# Mutating an antibody Fv against a YdhG-like protein

The target was a YdhG-like domain-containing protein from Bacillales.

Target sequence: MLDIFTDTTGYEAKMWGPSIIGFGSYHYKYKTGHEGDAPLVGFSPRKAKISLYLMLDESVREELLPKLGKHTSGKTCVYINKLEDIDIEVLKALINQSIKFLKETYPD

Starting Fv, numbered sequentially along each chain: VH: QVQLQQSGAELVKPGASVKLSCKASGYDFTESEMQWVKQRPGQGLEWIGEIITDFGFTNYNQKFKGKATLTVDTSSSTAYMQLSSLTSEDSAVYYCANELNRQEYWGQGTTLTVSS VL: DVVMTQTPLSLPVSLGDQASISCRSSQSVDRSNPNNYIHWYLQKPGQSPKLLIYKVSNRASGVPDRFSGSGSGTDFTLKISRVEAEDLGVYFCSQDLLHLYTFGGGTKLEIK

Co-folded model of the target and the binder:
């Protein structure tokens, strides 16, 4: 997992909080004054699963997530049990689309 | 079958704190992000914040920073929201909600009444 | 302050009427998030909110086709082509920003 993200993104891994291994970063700020920093993509290895931090636009979710293999998805995370359950090329595409989406949404 | 079961109604005095709960069943609790929403009569809905149940990572609406604290207990599949320094403005129905596989699930709501 | 402004606050109708509810975002959807998501919820009396329309115009599962959503920029509309008794309640729009979620003030759809 670490090599897939490093090779796909071109970023070095960085810890975000206690458990997220993140790649790249962006800053968000809204007119309400709500702001912060987040990784472009990341993952958290867990005892029995891997949590993928992927911010995806809806068209990408509709097109690519069904092709990933066995997973559960929340609002911002995609959850897989193991790498063998998924198509690695689809994962790479999802990583790239998440970066593209975030860079377009939060230029800088 | 996904269900979010919230704790019962609370009647508390101003200045106190309260801890509301939201127990999840029918799915893997660590595969979700729990949202919390406030509803006052005539005020509509307000998003309080979210917690990634796997990481305990929180993101708060700026209005509720210092007021609300979101936590989870993964061993009991339960999300918690503590509200501190209660005032009459905190009297509301509070909902927990999540999204799982493009489906939204909402708890039944917990009524909090803050009265002197 | 409310980021999303709904109008009207109350919408009295007769059964069978067409209803239209407007939602205006104070934050430009086009500039802050190109995939900014406007959603619509119905809350019936004594119930939790229920998703009706997601991402401007997509009906949630089980939502009748008499419900439609449209809009762009800062202005969005929910239409009900023929109001039925089960449609009565309070309608909320919401703006789903990646790190912030906001709701409109609500519109009560009620019988004249």
């Amino acid at each position: 997992m670490l090599d897939i993200f490093t090779d796909t993104t071109g970023y070095e891994a960085k810890m975000w909080g206690p458990s997220i291994i993140g790649f790249g970063s962006y800053h968000y700020k809204y007119k309400t004054g709500h702001e912060g920093d987040a990784p472009l993509v990341g993952f958290s290895p867990r005892k029995a699963k891997i949590s993928l931090y992927l911010m995806l636009d809806e068209s990408v979710r509709e097109e690519l997530l069904p092709k990933l293999g066995k997973h559960t998805s929340g609002k911002t995370c995609v959850y897989i049990n193991k790498l063998e359950d998924i198509d690695i090329e689809v994962l790479k595409a999802l990583i790239n689309q998440s970066i593209k989406f975030l860079k377009e949404t939060y230029p800088d | 079958q996904v269900q979010l079961q919230q704790s019962g109604a609370e009647l508390v005095k101003p200045g106190a704190s309260v801890k509301l709960s939201c127990k999840a069943s029918g799915y893997d609790f660590t595969e979700s992000e729990m949202q919390w929403v406030k509803q006052r009569p005539g005020q509509g809905l307000e998003w309080i914040g979210e917690i990634i149940t796997d990481f305990g990572f929180t993101n708060y609406n700026q209005k509720f920073k210092g007021k609300a604290t979101l936590t989870v207990d993964t061993s009991s599949s339960t999300a918690y929201m503590q509200l501190s320094s209660l005032t009459s403005e905190d009297s509301a129905v509070y909902y927990c909600a999540n999204e799982l596989n493009r489906q939204e699930y909402w708890g039944q709501g917990t009524t909090l009444t803050v009265s002197s | 302050d409310v980021v999303m402004t709904q109008t009207p606050l109350s919408l009295p109708v007769s059964l069978g009427d067409q209803a239209s509810i407007s939602c205006r975002s104070s934050q430009s959807v086009d500039r802050s998030n190109p995939n900014n998501y406007i959603h619509w919820y119905l809350q019936k009396p004594g119930q939790s909110p229920k998703l009706l329309i997601y991402k401007v115009s997509n009906r949630a599962s089980g939502v009748p086709d008499r419900f439609s959503g449209s809009g762009s920029g800062t202005d969005f509309t929910l239409k009900i082509s023929r109001v039925e008794a089960e449609d009565l309640g309070v309608y909320f729009c919401s703006q789903d920003l990646l790190h912030l979620y906001t709701f409109g003030g609500g519109t009560k759809l009620e019988i004249k």

All structures here were predicted, and every reported effect comes from a model's assessment of the interface rather than from measurement.

## CDR-L3 and the charged contacts

The first candidate carried VL L98I, which was predicted to be harmless. Like the leucine, this CDR-L3 isoleucine packed against target M55, F101 and Y106. That greasy patch apparently accommodated either isomer in this setting, and the starting design remained the incumbent.

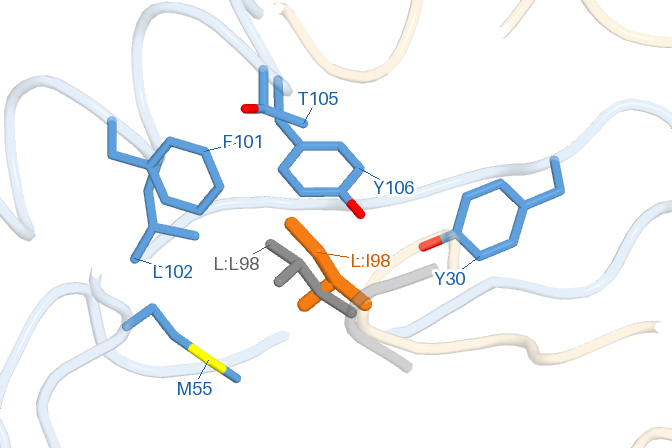
VL L98I beside target M55, F101 and Y106, with the old side chain gray, the new one orange and target residues blue. Here and below, any dashes link polar atoms that lie close in one sampled model; the discussion ignores those that don't recur across predictions.

With VH D28G, VL D96N and VL L97I together, the modelled interaction got weaker. VL I97 still rested on target Y30, but the glycine in CDR-H1 gave up a salt bridge to target K49, and VL N96 only grazed target K75, which the aspartate had paired with. Removing negative charges opposite lysines was a plausible cause, though no single mutation could be blamed.

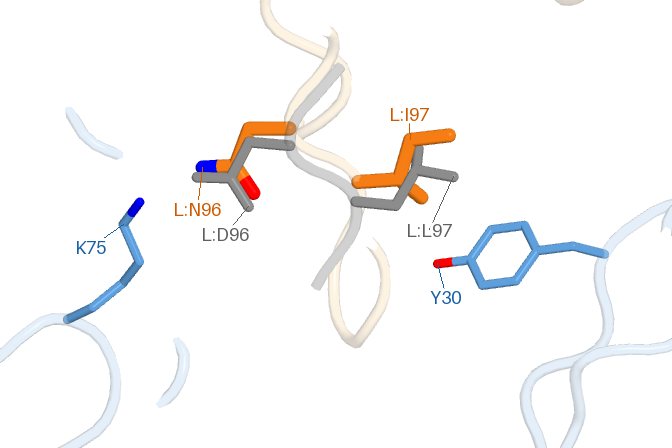
VL L97I and D96N with target Y30 and K75.

The combination of VH N59L, VL S28Y and VL H99N was predicted to be harmful. VL H99 had packed on target Y26 and Y28 and hydrogen-bonded to target Y26 and H34; the asparagine bonded to target T76 instead. In CDR-H2, leucine could not keep the hydrogen bond from VH N59 to target H34, while the new CDR-L1 tyrosine merely brushed target K31. The design seemed to lose its hold on the target's aromatic strands.

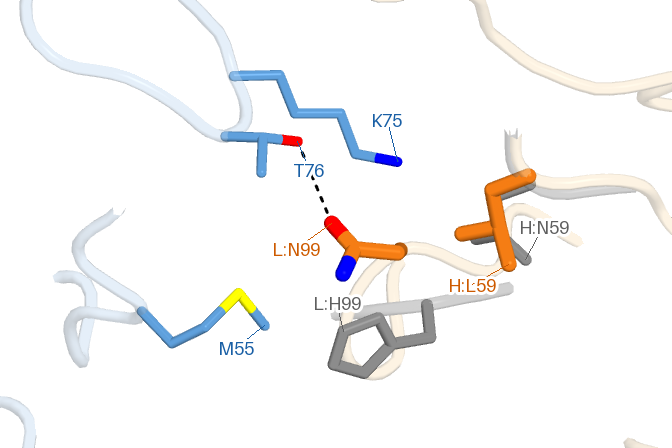
VL H99N and VH N59L near target M55, K75 and T76, with the old binder laid onto the new pose.

VH D28N, VH D54Y and VL L100N made the modelled interaction much weaker. The aspartates had formed salt bridges with target K49 and R46, respectively, and VL L100 had lain against target Y30, T32 and H34. The model could not place this candidate reliably, so the damage could not be traced to particular contacts.

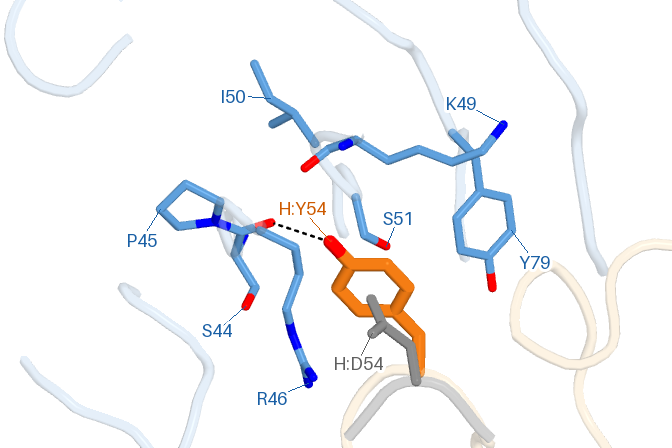
VH D54Y with target S44, R46, K49, S51 and Y79.

## The VH loops and the region around target Y79

Pairing VH L100N with VL P34T left the modelled interaction about the same. The CDR-H3 leucine had only skimmed target T72 and S73, and its replacement made no lasting contact. In CDR-L1, a faint touch on target T105 became one on target D57. Neither original side chain appeared to contribute much, and the incumbent stayed.

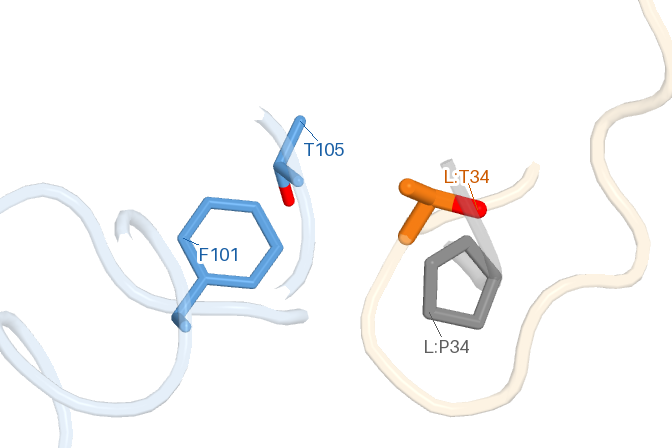
VL P34T near target F101 and T105, with the old binder laid onto the new pose.

VH S32D with VL D96N was predicted to be harmful. The backbone hydrogen bond from VH position 32 to target Y79 disappeared, as did the bond from neighbouring VH E33 to that tyrosine. The salt bridge from VL D96 to target K75 was again lost. Both candidates containing D96N had now fared worse, which suggested a role for the charge without isolating it.

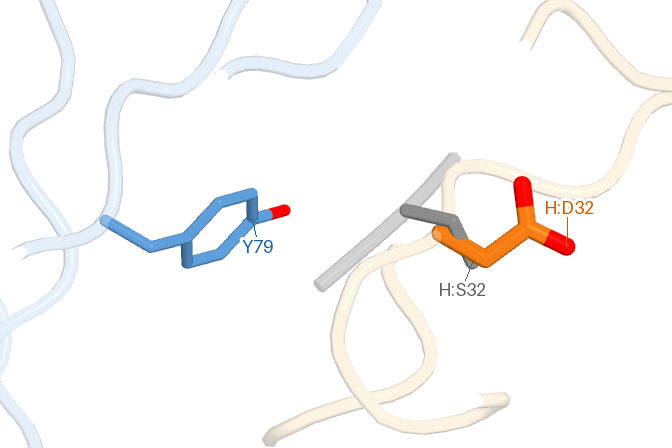
VH S32D beside target Y79.

On its own, VH E31W was predicted to be harmless. The CDR-H1 glutamate had a salt bridge with target K49 and a hydrogen bond to target T72. Tryptophan gave these up but kept the packing on target K49, T72 and Y79 and reached target N81. Its broad ring may have offset the missing polar contacts, but the mutation was not adopted.

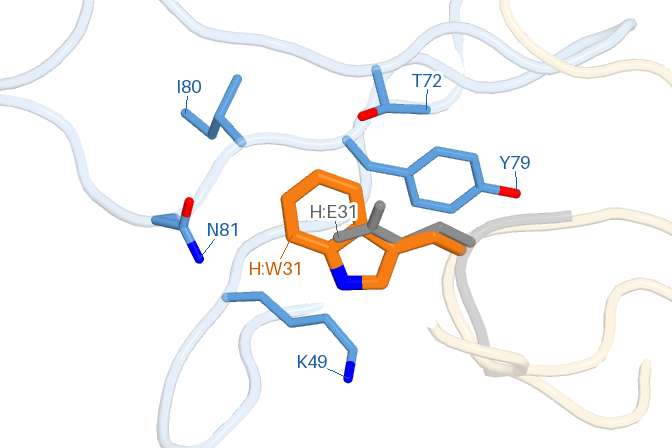
VH E31W among target K49, T72, Y79 and N81.

With VH D54S, the modelled interaction got stronger. This CDR-H2 serine kept the backbone hydrogen bond to target R46 and the hydrogen bond to target S51, while dropping the salt bridge and packing with R46. Elsewhere, VH F55 gained contact with target S19, and VH R102 with target R61 and E62. A small, neutral side chain may have settled more easily here than a carboxylate, which is costly to strip of water. This candidate became the incumbent.

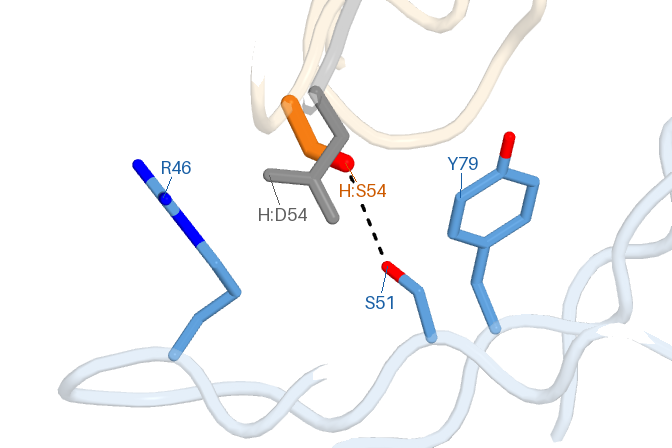
VH D54S with target R46, S51 and Y79.

Adding VH S32V, VH F55Q and VL L100W weakened the modelled interaction. The valine touched target G74 and lacked the backbone bond to target Y79, while the tryptophan covered target Y30, T32 and H34. VH F55 had packed on target S19, I20, S44 and S51, whereas glutamine hydrogen-bonded to target S19, S44 and Y53. Those bonds may have been poor payment for the nonpolar contact with target I20, although the other mutations could also have been responsible.

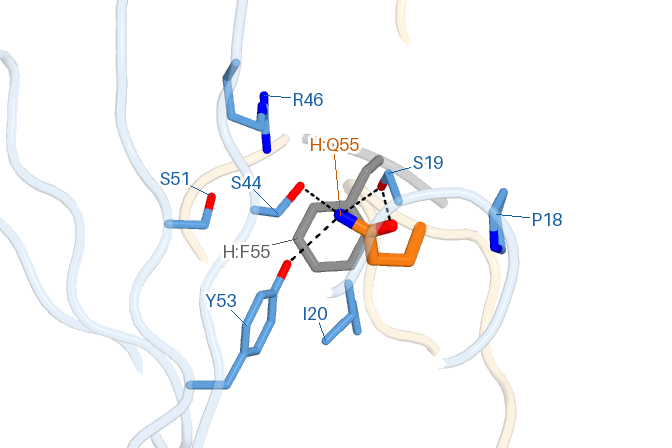
VH F55Q with target S19, I20, S44, S51 and Y53.

## The VL loops and the target's aromatic residues

VL L98I, now made alongside VH S54, was predicted to be harmful. Isoleucine again packed on target M55, F101 and Y106, so the local contacts did not explain the result. Farther away, VH S32 lost its backbone bond to target Y79 and VH E99 its salt bridge with target R61, while other contacts formed. A mutation's effect evidently could depend on the rest of the design.

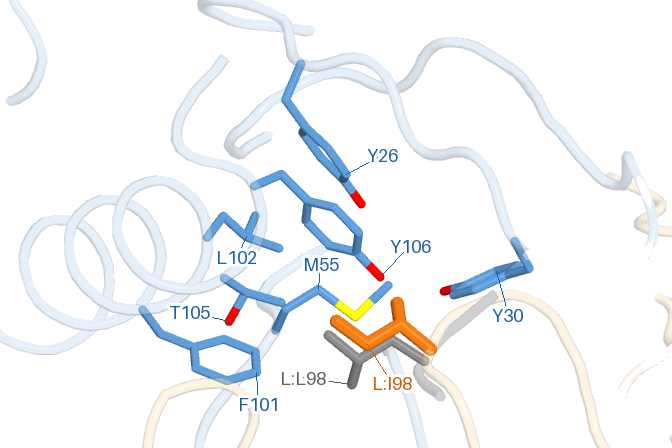
VL L98I with target Y30, M55, F101 and Y106.

The modelled interaction became much weaker with VH S32Y, VL Q27M and VL H99I, and no dependable pose emerged. In the incumbent, VH S32 bonded through its backbone to target Y79, VL Q27 contacted target Y30 and K31, and VL H99 nestled against target Y26, Y28 and Y30. Isoleucine offered neither histidine's flat ring nor its side-chain hydrogen bond to target Y26, one possible reason among several.

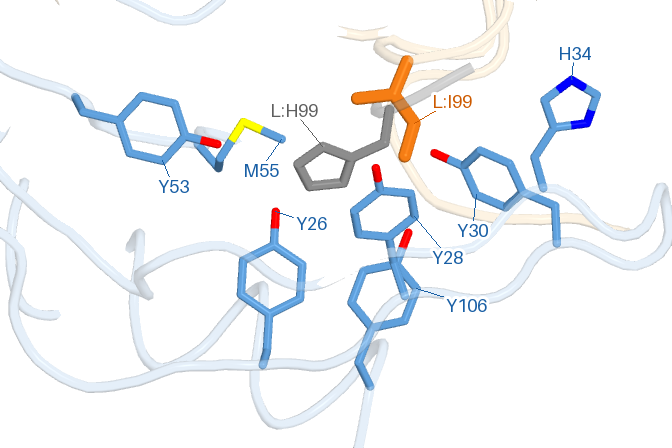
VL H99I with target Y26, Y28, Y30 and H34.

VL D30L and VL N36W, both in CDR-L1, were predicted to be harmless. Neither original residue had a persistent contact with the target. The leucine just reached target T105 and the tryptophan found no partner, so the added hydrophobic bulk probably had little to bury against. The incumbent was kept.

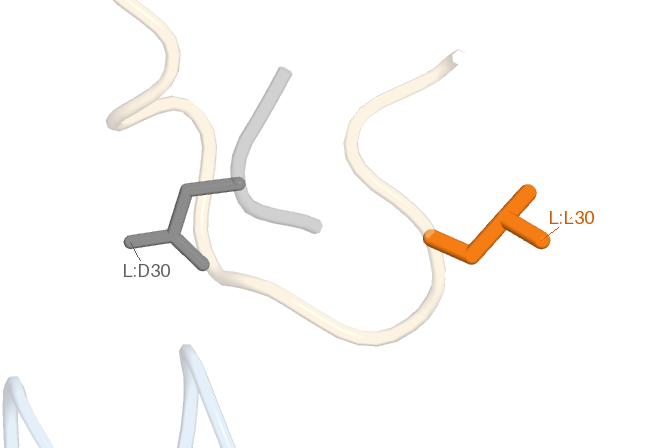
VL D30L, with the old binder laid onto the new pose and no target residue near enough to draw.

VL Y37G with VL L100I was predicted to be very harmful. Glycine removed the CDR-L1 tyrosine's packing on target F101, and VL I100 kept contact with target H34 but not Y30. CDR-H3 also lost contacts with target R61 and E62. Either mutation might have loosened the fit, by deleting a ring or by moving a branch closer to the backbone.

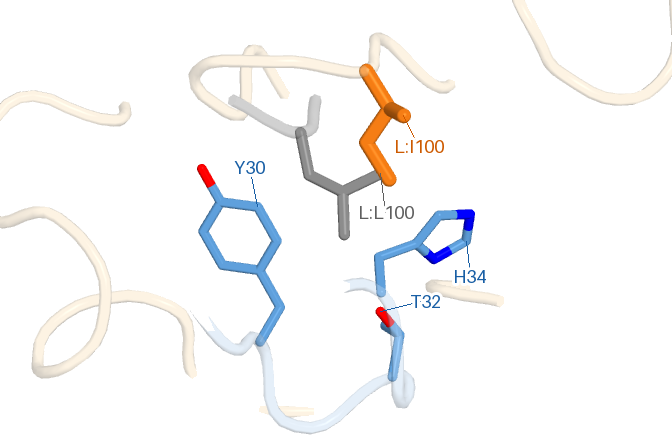
VL L100I with target Y30, T32 and H34.

VL L100Q alone made the modelled interaction much weaker. Where leucine had packed on target Y30 and H34, glutamine made only glancing contact with target Y30 and T32. Nearby, VL L97 lost its backbone bonds to target Y30 and Y106, and VL H99 its packing on target Y30. This suggested that leucine's nonpolar shape helped seat the whole of CDR-L3.

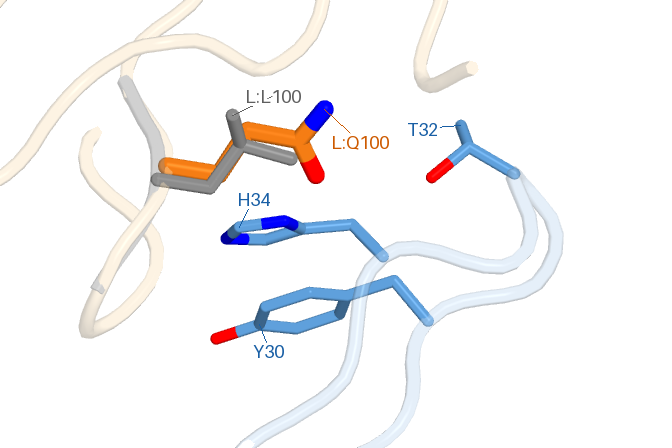
VL L100Q with target Y30, T32 and H34.

## The loops near target R46 and F101

Together, VH S54E and VL L98N were predicted to be very harmful, and the model gave no trustworthy complex. The serine had bonded to target R46 and S51, and the leucine had rested on target M55, F101 and Y106. Glutamate may have been too long for its site, or asparagine too polar for that hydrophobic patch; this candidate could not distinguish the two.

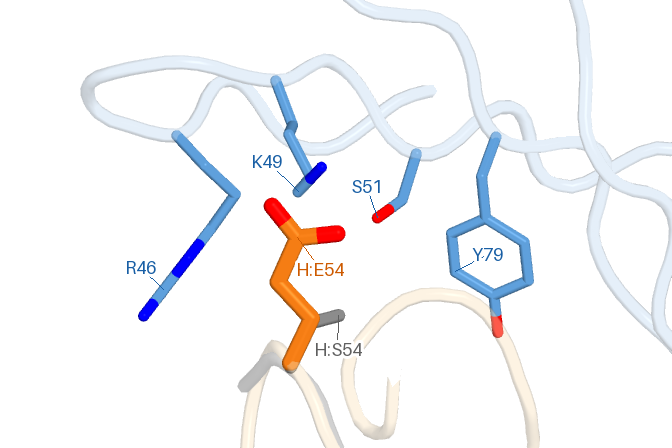
VH S54E near target R46, K49, S51 and Y79, with the variant laid onto the earlier design's pose.

VH T30E combined with VL L98I was predicted to be helpful. The CDR-H1 threonine had scarcely reached target K49 and Y79, whereas glutamate formed a salt bridge with target R46. VL I98 kept the leucine's partners. Since L98I alone had been harmful on the same incumbent, the gain pointed to T30E, which perhaps paired with the arginine from a better position than VH D54 had. Both mutations entered the new incumbent.

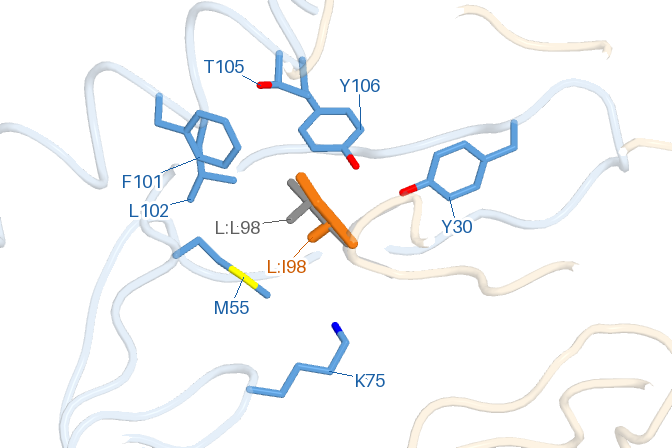
VL L98I with target M55, F101 and Y106.

After VL N33S, the modelled interaction was essentially unchanged. The CDR-L1 asparagine had packed on target F101, while the shorter serine only brushed target D57. That packing appeared dispensable, and the incumbent remained.

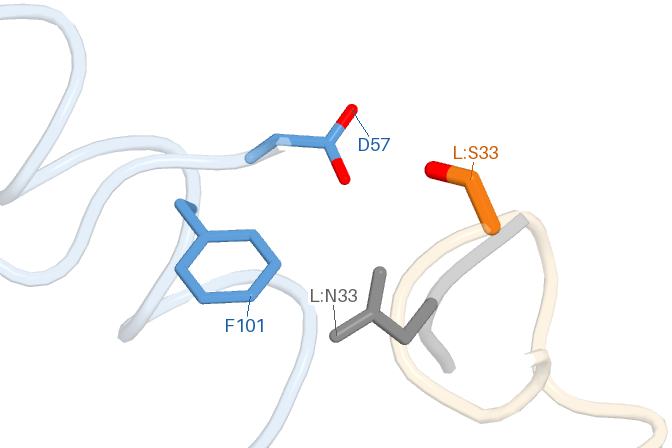
VL N33S with target D57 and F101.

VH T53V, VH F55I and VL P34L together strengthened the modelled interaction. The valine lost the threonine's slight touch on target R46. VH I55 no longer packed on target S44 and S51, but retained target I20, Y53 and C77 and the backbone bond to target S19. Nearby, VH F57 gained packing on target W16, P39 and Y53. VL L34 reached the target helix at F101 and T105, where proline had made no steady contact. Extra nonpolar burial at both sites could explain the gain, though no mutation was isolated, and all three were kept.

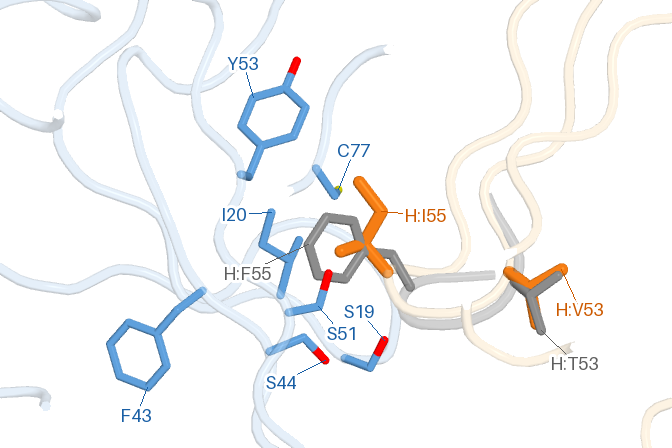
VH F55I and T53V with target S19, I20, S44, S51, Y53 and C77.

## The interface as a whole

The best design carried VH T30E, T53V, D54S and F55I, with VL P34L and L98I. Its complex was confidently modelled, and its predicted interaction was much stronger than that of the starting Fv.

Final sequences: VH: QVQLQQSGAELVKPGASVKLSCKASGYDFEESEMQWVKQRPGQGLEWIGEIIVSIGFTNYNQKFKGKATLTVDTSSSTAYMQLSSLTSEDSAVYYCANELNRQEYWGQGTTLTVSS VL: DVVMTQTPLSLPVSLGDQASISCRSSQSVDRSNLNNYIHWYLQKPGQSPKLLIYKVSNRASGVPDRFSGSGSGTDFTLKISRVEAEDLGVYFCSQDLIHLYTFGGGTKLEIK

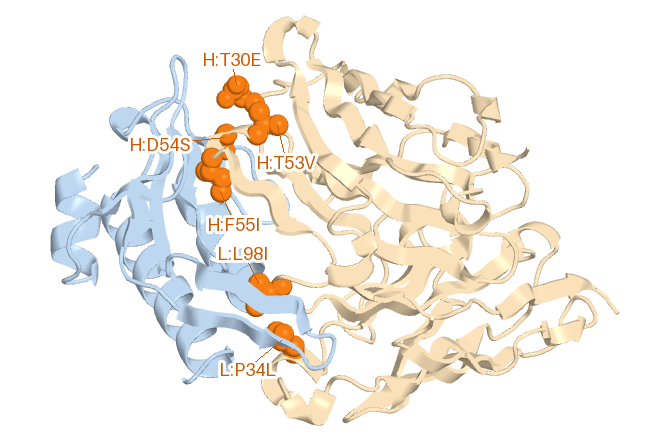
The final complex, with the target pale blue, the binder pale orange and side chains that differ from the start as orange spheres.

On the VH side, the predictions favored an acidic CDR-H1, with D28 and E30 facing target K49 and R46, although position 31 also accepted tryptophan. VH E33, never mutated, hydrogen-bonded to the target's K75–C77 backbone and Y79. In CDR-H2, they favored a small, neutral serine at 54 beside target S51, and nonpolar side chains at 55 and 57 over target I20 and Y53.

On the VL side, they favored leucine at 100 against target Y30 and H34. Less directly, they supported histidine at 99 among the target tyrosines, aspartate at 96 opposite target K75, and tyrosine at 37. Target F101 and its neighbours suited aliphatic side chains at VL 34 and 98, with the choice of leucine or isoleucine at 98 depending on context.

The clearest thing to avoid was glutamine at VL 100. Replacing VH S32, putting a large side chain at VH 54, and making VH 55 or VL 98 polar also accompanied weaker predicted interactions, though only in combination with other mutations. Hydrophobic bulk with no target surface to rest on brought no predicted gain.